# Interface edits in a minibinder against a CENP-V/GFA domain protein

A tryptophan on a strand, accompanied by a phenylalanine from the preceding loop, marks the site considered here on a CENP-V/GFA domain-containing protein from Gammaproteobacteria. The binder is a 79-residue helical minibinder. All structures and outcomes below are computed predictions, untested by experiment.

Target sequence: MDELHHGSCLCGAVSYSVSTALKAVTHCHCTRCQKAHGAAFATYASAPASALSIVTGAPLLKGYASSEGVMRQFCSHCGSSLFWSDSKGAFSQWVSIAIATLDTPFPVRPQKHGCVASKASWYEIADGHPQTR

Starting binder sequence: GKPTARQAIDALVDLYWILETYEEKYGNEEEKREFESISRRTGATMNGSFSSEEKAEKLSALAMEIISILERIIRRLRQ

This is the structural model for those sequences.
């Protein structure tokens, strides 16, 4: 059994572990991800919520309900966006992790760009990964 | 042998992610409806109160449905 992943916020106060593989690597170009991360897109991978453990700093982890059913969790001290979840749909008991916050190595995996209909006009996707609206 | 619940979840999630992409880009009307049905049943299974054995069985069956749809789409693209 693998302790597969560990990660943390920018200041290090919030740290987490994931006990399963991370699936469905997605570069999300929706406008909410752009605003939440101050970036052209956010890169997430997902695991069952039961596989995610907050190791330190749980009191600093705060949530923002950005749309119906969607919760975005971040470090209230440094602002790092850490987790995304949606209480609706097939995977409502899963959590998506902002994989740029991982401290353990993350291997190159199949990935796709999602929500490209709302892609930032100033950014051009130049890789060959699949794109979905 | 029969897969464990974890093995069944892993396989289903990988196949679901692939089908979601292929269905959007290349799926016909029937395949899009089939994906909607698979999505609902995946959610019912993932979020429902089932034993590990029950989840493994249901998710394995769903994975086989996904493979069947993908094979049809891929076969059509090769023509």
């Amino acid at each position: 059994m693998d302790e597969l992943h560990h990660g943390s916020c920018l200041c290090g106060a919030v740290s987490y572990s994931v006990s399963t593989a991370l699936k469905a690597v997605t570069h999300c170009h929706c406008t909410r991800c752009q605003k939440a991360h101050g970036a052209a897109f956010a890169t997430y991978a997902s695991a069952p919520a039961s596989a995610l453990s907050i190791v330190t700093g749980a009191p600093l982890l705060k949530g923002y309900a950005s749309s119906e059913g969607v919760m975005r969790q971040f470090c209230s001290h440094c602002g790092s966006s850490l987790f995304w979840s949606d209480s609706k749909g097939a995977f409502s008991q899963w959590v998506s992790i902002a994989i740029a916050t991982l401290d353990t190595p993350f291997p190159v995996r199949p990935q796709k760009h999602g929500c490209v209909a709302s892609k930032a006009s100033w950014y051009e996707i130049a890789d060959g990964h699949p794109q979905t609206r | 042998g029969k897969p464990t619940a974890r093995q069944a979840i892993d396989a289903l999630v990988d196949l679901y992610w692939i089908l979601e992409t292929y269905e959007e880009k290349y799926g016909n009307e029937e395949e899009k409806r089939e994906f909607e049905s698979i999505s609902r049943r995946t959610g019912a299974t993932m979020n429902g109160s089932f034993s590990s054995e029950e989840k493994a069985e249901k998710l394995s069956a769903l994975a086989m449905e996904i493979i069947s749809i993908l094979e049809r789409i891929i076969r059509r693209l090769r023509q």

Each design is made from and compared with the baseline, the best binder so far. Target residues are identified as such, and all others belong to the binder.

Design 1. Asp14Glu+Tyr16Phe alters helix 1, where Asp14 forms a salt bridge with target Lys23 and Tyr16 rests against target Phe91. Following these edits, the complex is predicted to be less stable. Glu14 keeps the bridge and Phe16 the aromatic contact. Thr42 loses target Phe91 while Ile9 and Val13 gain it, so the contacts offer no clear explanation.

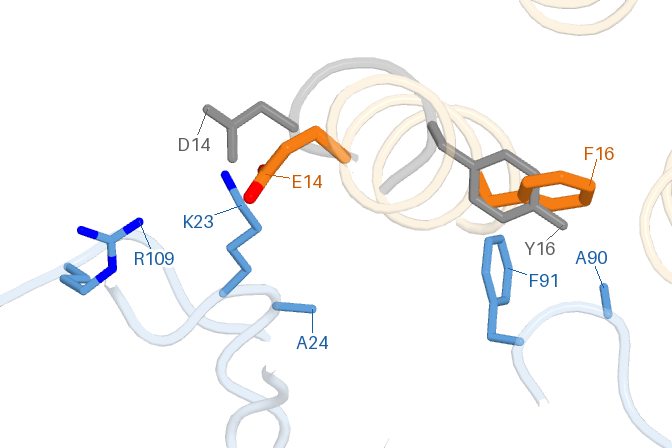
Asp14Glu+Tyr16Phe near target Lys23 and Phe91, with old side chains in gray, new ones in orange and target residues in blue. Throughout, dashed lines are the polar contacts of just the one model drawn; some don't hold up in repeat predictions, and the text doesn't count them.

Design 2. Trp17Met+Glu20Asp also changes helix 1. Trp17 lies against target Ala24, Pro110, Gln111 and Lys112, and Glu20 pairs with that lysine. With these edits, computed binding comes out far weaker than for the baseline. No reliable bound arrangement emerges. Removing a broad ring and shortening the acid may together undermine the hold around target Lys112.

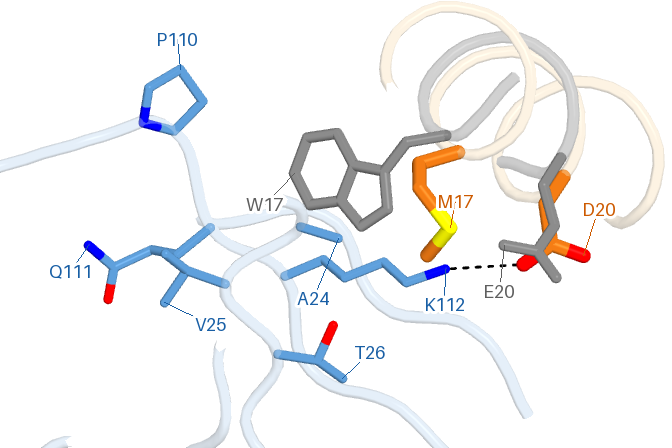
Trp17Met+Glu20Asp with target Ala24 to Thr26 and Pro110 to Lys112.

Design 3. Glu20Gln+Asn47Val replaces the acid facing target Lys112 and a helix 2 asparagine that hydrogen-bonds to target Ser92 and touches target Gln93. The pair is predicted to be strongly unfavorable. The binder cannot be placed with confidence. Glutamine lacks the charge and valine the polar amide, and either loss could be responsible.

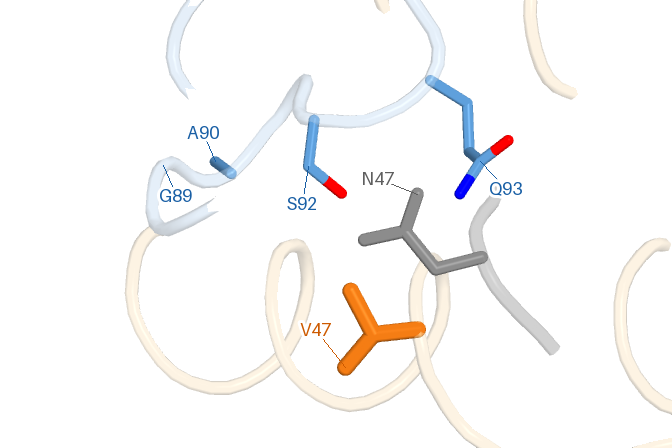
Asn47Val with target Gly89, Ala90, Ser92 and Gln93.

Design 4. Glu24Lys reverses a helix 1 charge that contacts target Thr132 and hydrogen-bonds to the backbone of target Arg133. Modelled binding holds, and the edit is not retained. Lys24 keeps the threonine contact without the hydrogen bond, suggesting that this bond contributes little.

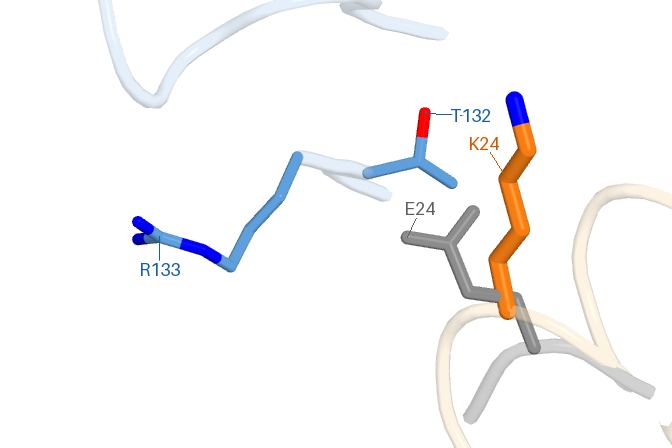
Glu24Lys beside target Thr132 and Arg133.

Design 5. Arg6Pro changes a residue early in helix 1 that only grazes target Thr20. The variant is expected to associate less readily than the baseline. Pro6 makes no lasting target contact. Because so little contact is lost, the cost may come from proline's constrained backbone disturbing the helix.

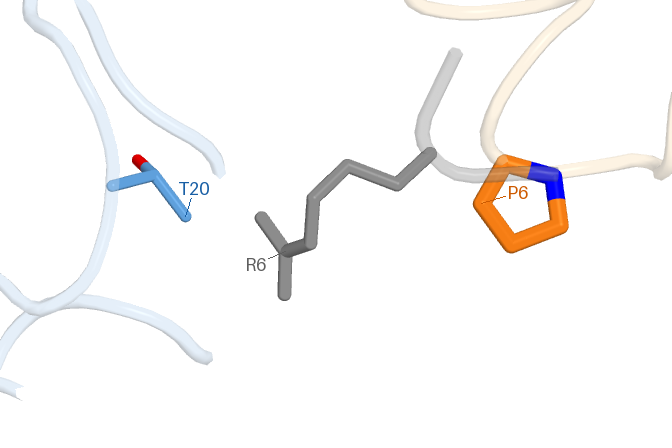
Arg6Pro near target Thr20.

Design 6. Ile9Glu puts an acid where helix 1 leans on target Trp94. Following this edit, the modelled complex is more stable, and the design becomes the baseline. Glu9 still lies against the tryptophan and adds a hydrogen bond, presumably to the indole NH. This may seat the helix better, since Arg6 now meets target Pro48, Val13 reaches target Phe91, and Trp17 hydrogen-bonds to target Thr26.

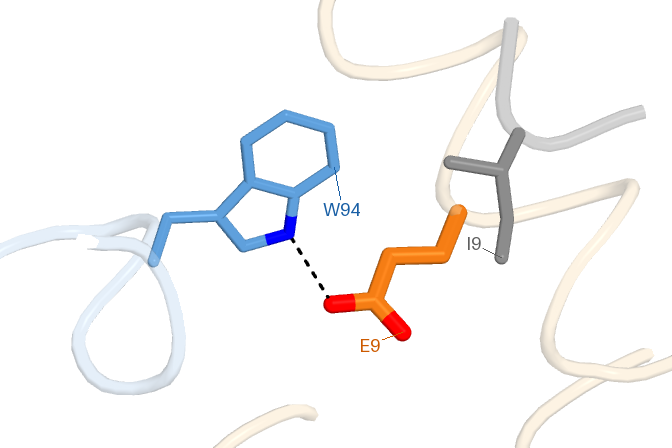
Ile9Glu beside target Trp94.

Design 7. Arg6Ser shortens the side chain now resting on target Pro48. Predicted binding comes out about equal to the baseline, which is unchanged. Ser6 has no persistent contact, while Asp10 gains a salt bridge to target Lys23. The arginine appears dispensable, supporting a proline-specific cost in design 5.

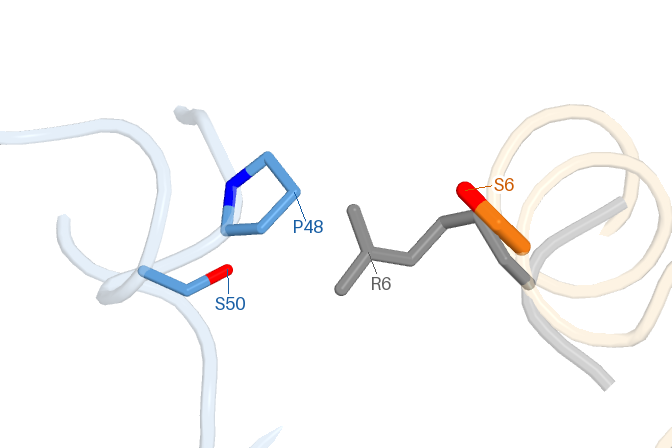
Arg6Ser with target Pro48 and Ser50.

Design 8. Met46Leu edits a helix 2 residue whose side chain touches target Phe91 and whose backbone hydrogen-bonds to target Gln93. The edit has essentially no computed effect, and Met46 stays. Leucine preserves both interactions, so a similarly sized nonpolar side chain seems sufficient.

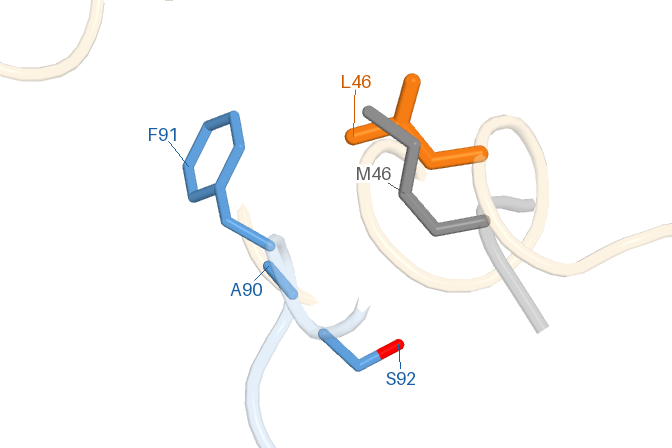
Met46Leu with target Ala90, Phe91 and Ser92.

Design 9. Val13Trp+Gly43Val enlarges two residues. Val13 on helix 1 sits among target Lys23, Phe91 and Trp94, and Gly43 on helix 2 skims target Gly89 and Ala90. Predicted binding worsens greatly. The binder adopts a different pose, with Trp13 on target Pro110 and Pro130, and Val43 on target Val108, Arg109 and Pro110. The original arrangement probably cannot accommodate one or both side chains.

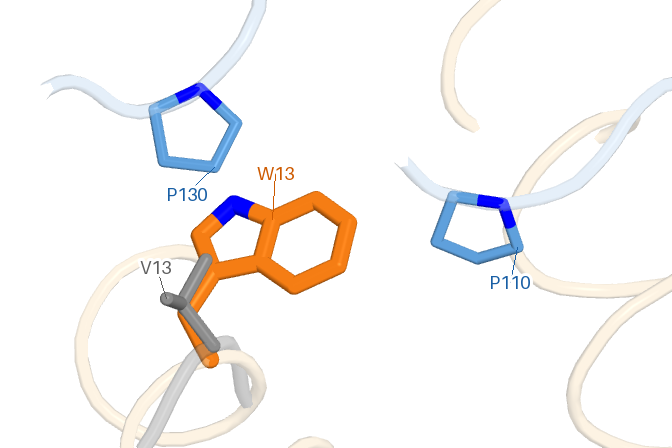
Val13Trp with target Pro110 and Pro130, the old binder superimposed on the new pose.

Design 10. Val13Phe places a phenyl ring where valine meets target Lys23, Phe91 and Trp94. The variant is predicted to associate more readily than the baseline and replaces it. Phe13 keeps those partners and adds target Ala24 and Ser46. The ring likely fills space that valine leaves empty, burying nonpolar surface beside the target's aromatic residues.

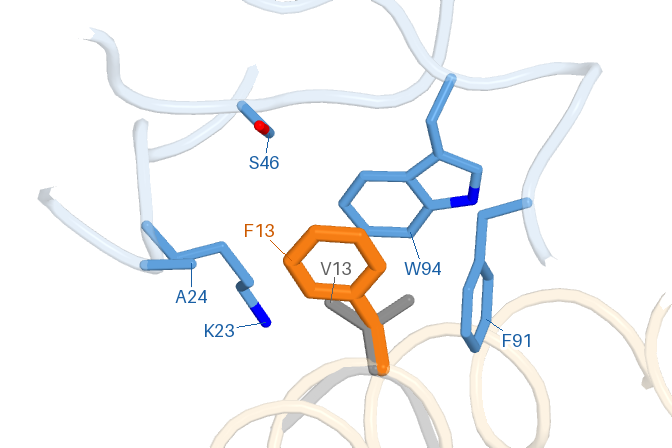
Val13Phe among target Lys23, Ala24, Ser46, Phe91 and Trp94.

Design 11. Thr42Met lengthens a helix 2 side chain lying against target Ala90 and Phe91. Following this edit, the computed complex is much less stable. Met42 touches the same residues, but the Met46 backbone loses its hydrogen bond to target Gln93. The added length may push helix 2 away from this target loop.

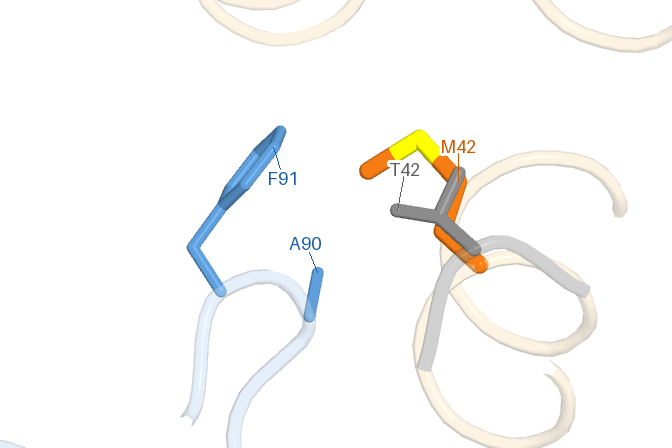
Thr42Met beside target Ala90 and Phe91.

Design 12. Trp17Gln+Gly43Ile changes both contacting helices. Trp17 spans target Ala24 and Pro110 to Lys112 and hydrogen-bonds to target Thr26, while Gly43 brushes target Gly89 and Ala90. Modelled binding comes out weaker than for the baseline. Gln17 retains only target Ala24, and Ile43 presses on target Gly89 and Ala90. The Glu20 salt bridge disappears, as do the hydrogen bonds from Met46 to target Gln93 and from Asn47 to target Ser92. Each edit plausibly loosens its own neighborhood, though their effects cannot be separated.

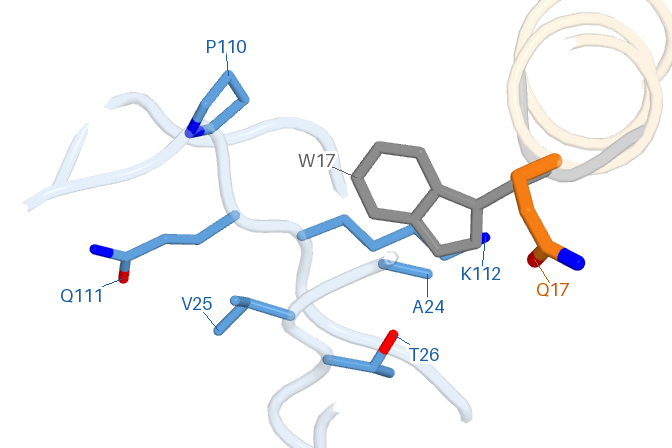
Trp17Gln with target Ala24 to Thr26 and Pro110 to Lys112.

Design 13. Gly27Ala adds a methyl group to a loop residue with no sustained target contact. The edit is predicted to be neutral and is not adopted. Ala27 also stays clear of the target. Thr21 gains contact with target Lys112 and Pro130, and Tyr22 with that proline, while Thr21 and Glu24 leave target Thr132 and Trp17 loses a backbone hydrogen bond to target Lys112. These shifts may cancel.

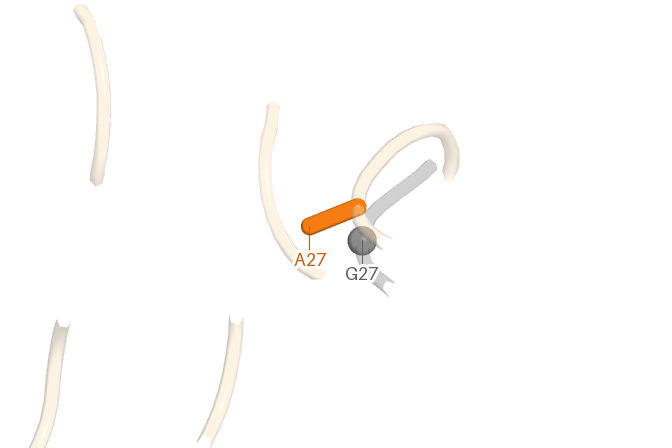
Gly27Ala, with no target residue near enough to draw.

Design 14. Asp14Glu extends the acid that lies against target Lys23 and forms a salt bridge with it. Computed binding holds, and Asp14 remains. Glu14 scarcely reaches the lysine, which Asp10 now contacts. The bridge thus seems expendable, and Tyr16Phe becomes the likelier cause of the decline in design 1, although the baselines differ.

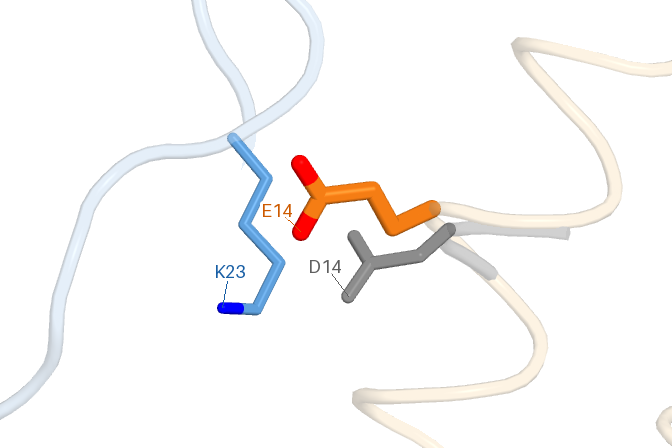
Asp14Glu near target Lys23.

Design 15. Glu9Arg+Met46Tyr replaces the acid bonded to target Trp94 and the methionine that engages target Phe91 and Gln93. The variant is expected to associate far less readily than the baseline. Arg9 lies along target Pro48, Gln93 and Trp94 without the hydrogen bond. Tyr46 touches only target Gln93 and loses the backbone bond, and Leu12 parts from target Phe91. Arginine's side chain cannot accept a bond from the indole, and tyrosine may be too bulky, so either edit could contribute.

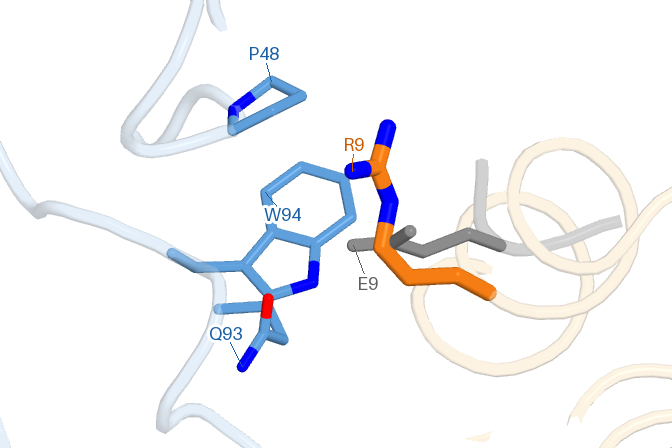
Glu9Arg with target Pro48, Gln93 and Trp94.

Design 16. Gly27Ala+Leu59Phe alters the loop and helix 3 at positions lacking regular target contact. Following these edits, the complex is predicted to be more stable, and both are kept. Neither new residue engages the target. Thr21 gains contact with target Lys112 and Pro130 and Met46 settles against target Gln93, while Thr21 and Glu24 leave target Thr132. Since Gly27Ala alone is neutral, the gain appears to require Leu59Phe, by itself or with Ala27. Altered packing within the binder is a possible cause, but the contacts do not establish one.

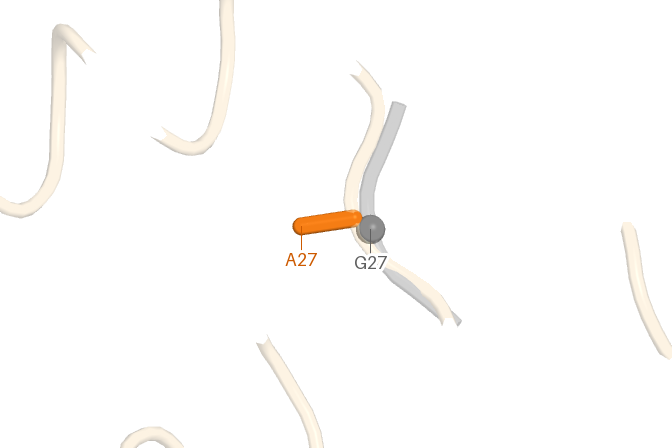
Gly27Ala in close-up, with no target residue within drawing range.

Design 16 is the best overall. It carries Ile9Glu+Val13Phe+Gly27Ala+Leu59Phe and is predicted to bind far better than the starting binder.

Final binder sequence: GKPTARQAEDALFDLYWILETYEEKYANEEEKREFESISRRTGATMNGSFSSEEKAEKFSALAMEIISILERIIRRLRQ

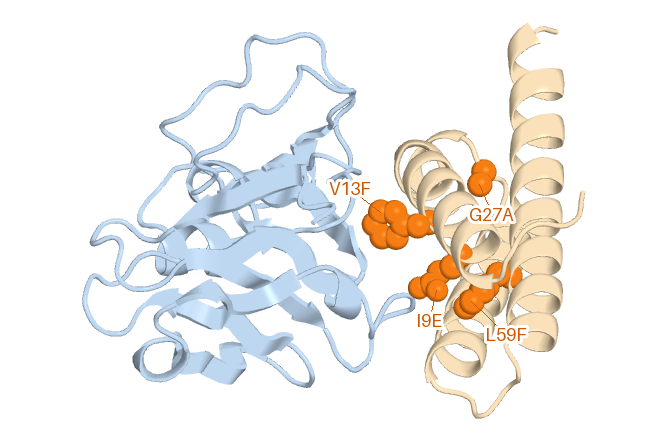
The whole final complex, with the target in pale blue, the binder in pale orange and side chains that differ from the start as orange spheres.

The predictions favor a binder whose helix 1 covers target Phe91 and Trp94, with glutamate at position 9 to hydrogen-bond to the tryptophan and phenylalanine at 13 to fill the adjoining space. They also favor keeping Tyr16 against target Phe91, Trp17 and Glu20 around target Lys112, and the polar Asn47 at target Ser92 and Gln93, although that evidence comes from paired edits. Away from the interface, Phe59 is favored in combination with Ala27.

Helix 2 appears to need a close approach to the target loop from Gly89 to Gln93, with compact threonine at 42, probably glycine at 43, and methionine or leucine at 46. Positions 6, 14 and 24 tolerate serine, glutamate and lysine, respectively. The predictions disfavor proline at 6, methionine at 42, and the combinations that put arginine at 9 with tyrosine at 46, or tryptophan at 13 with valine at 43.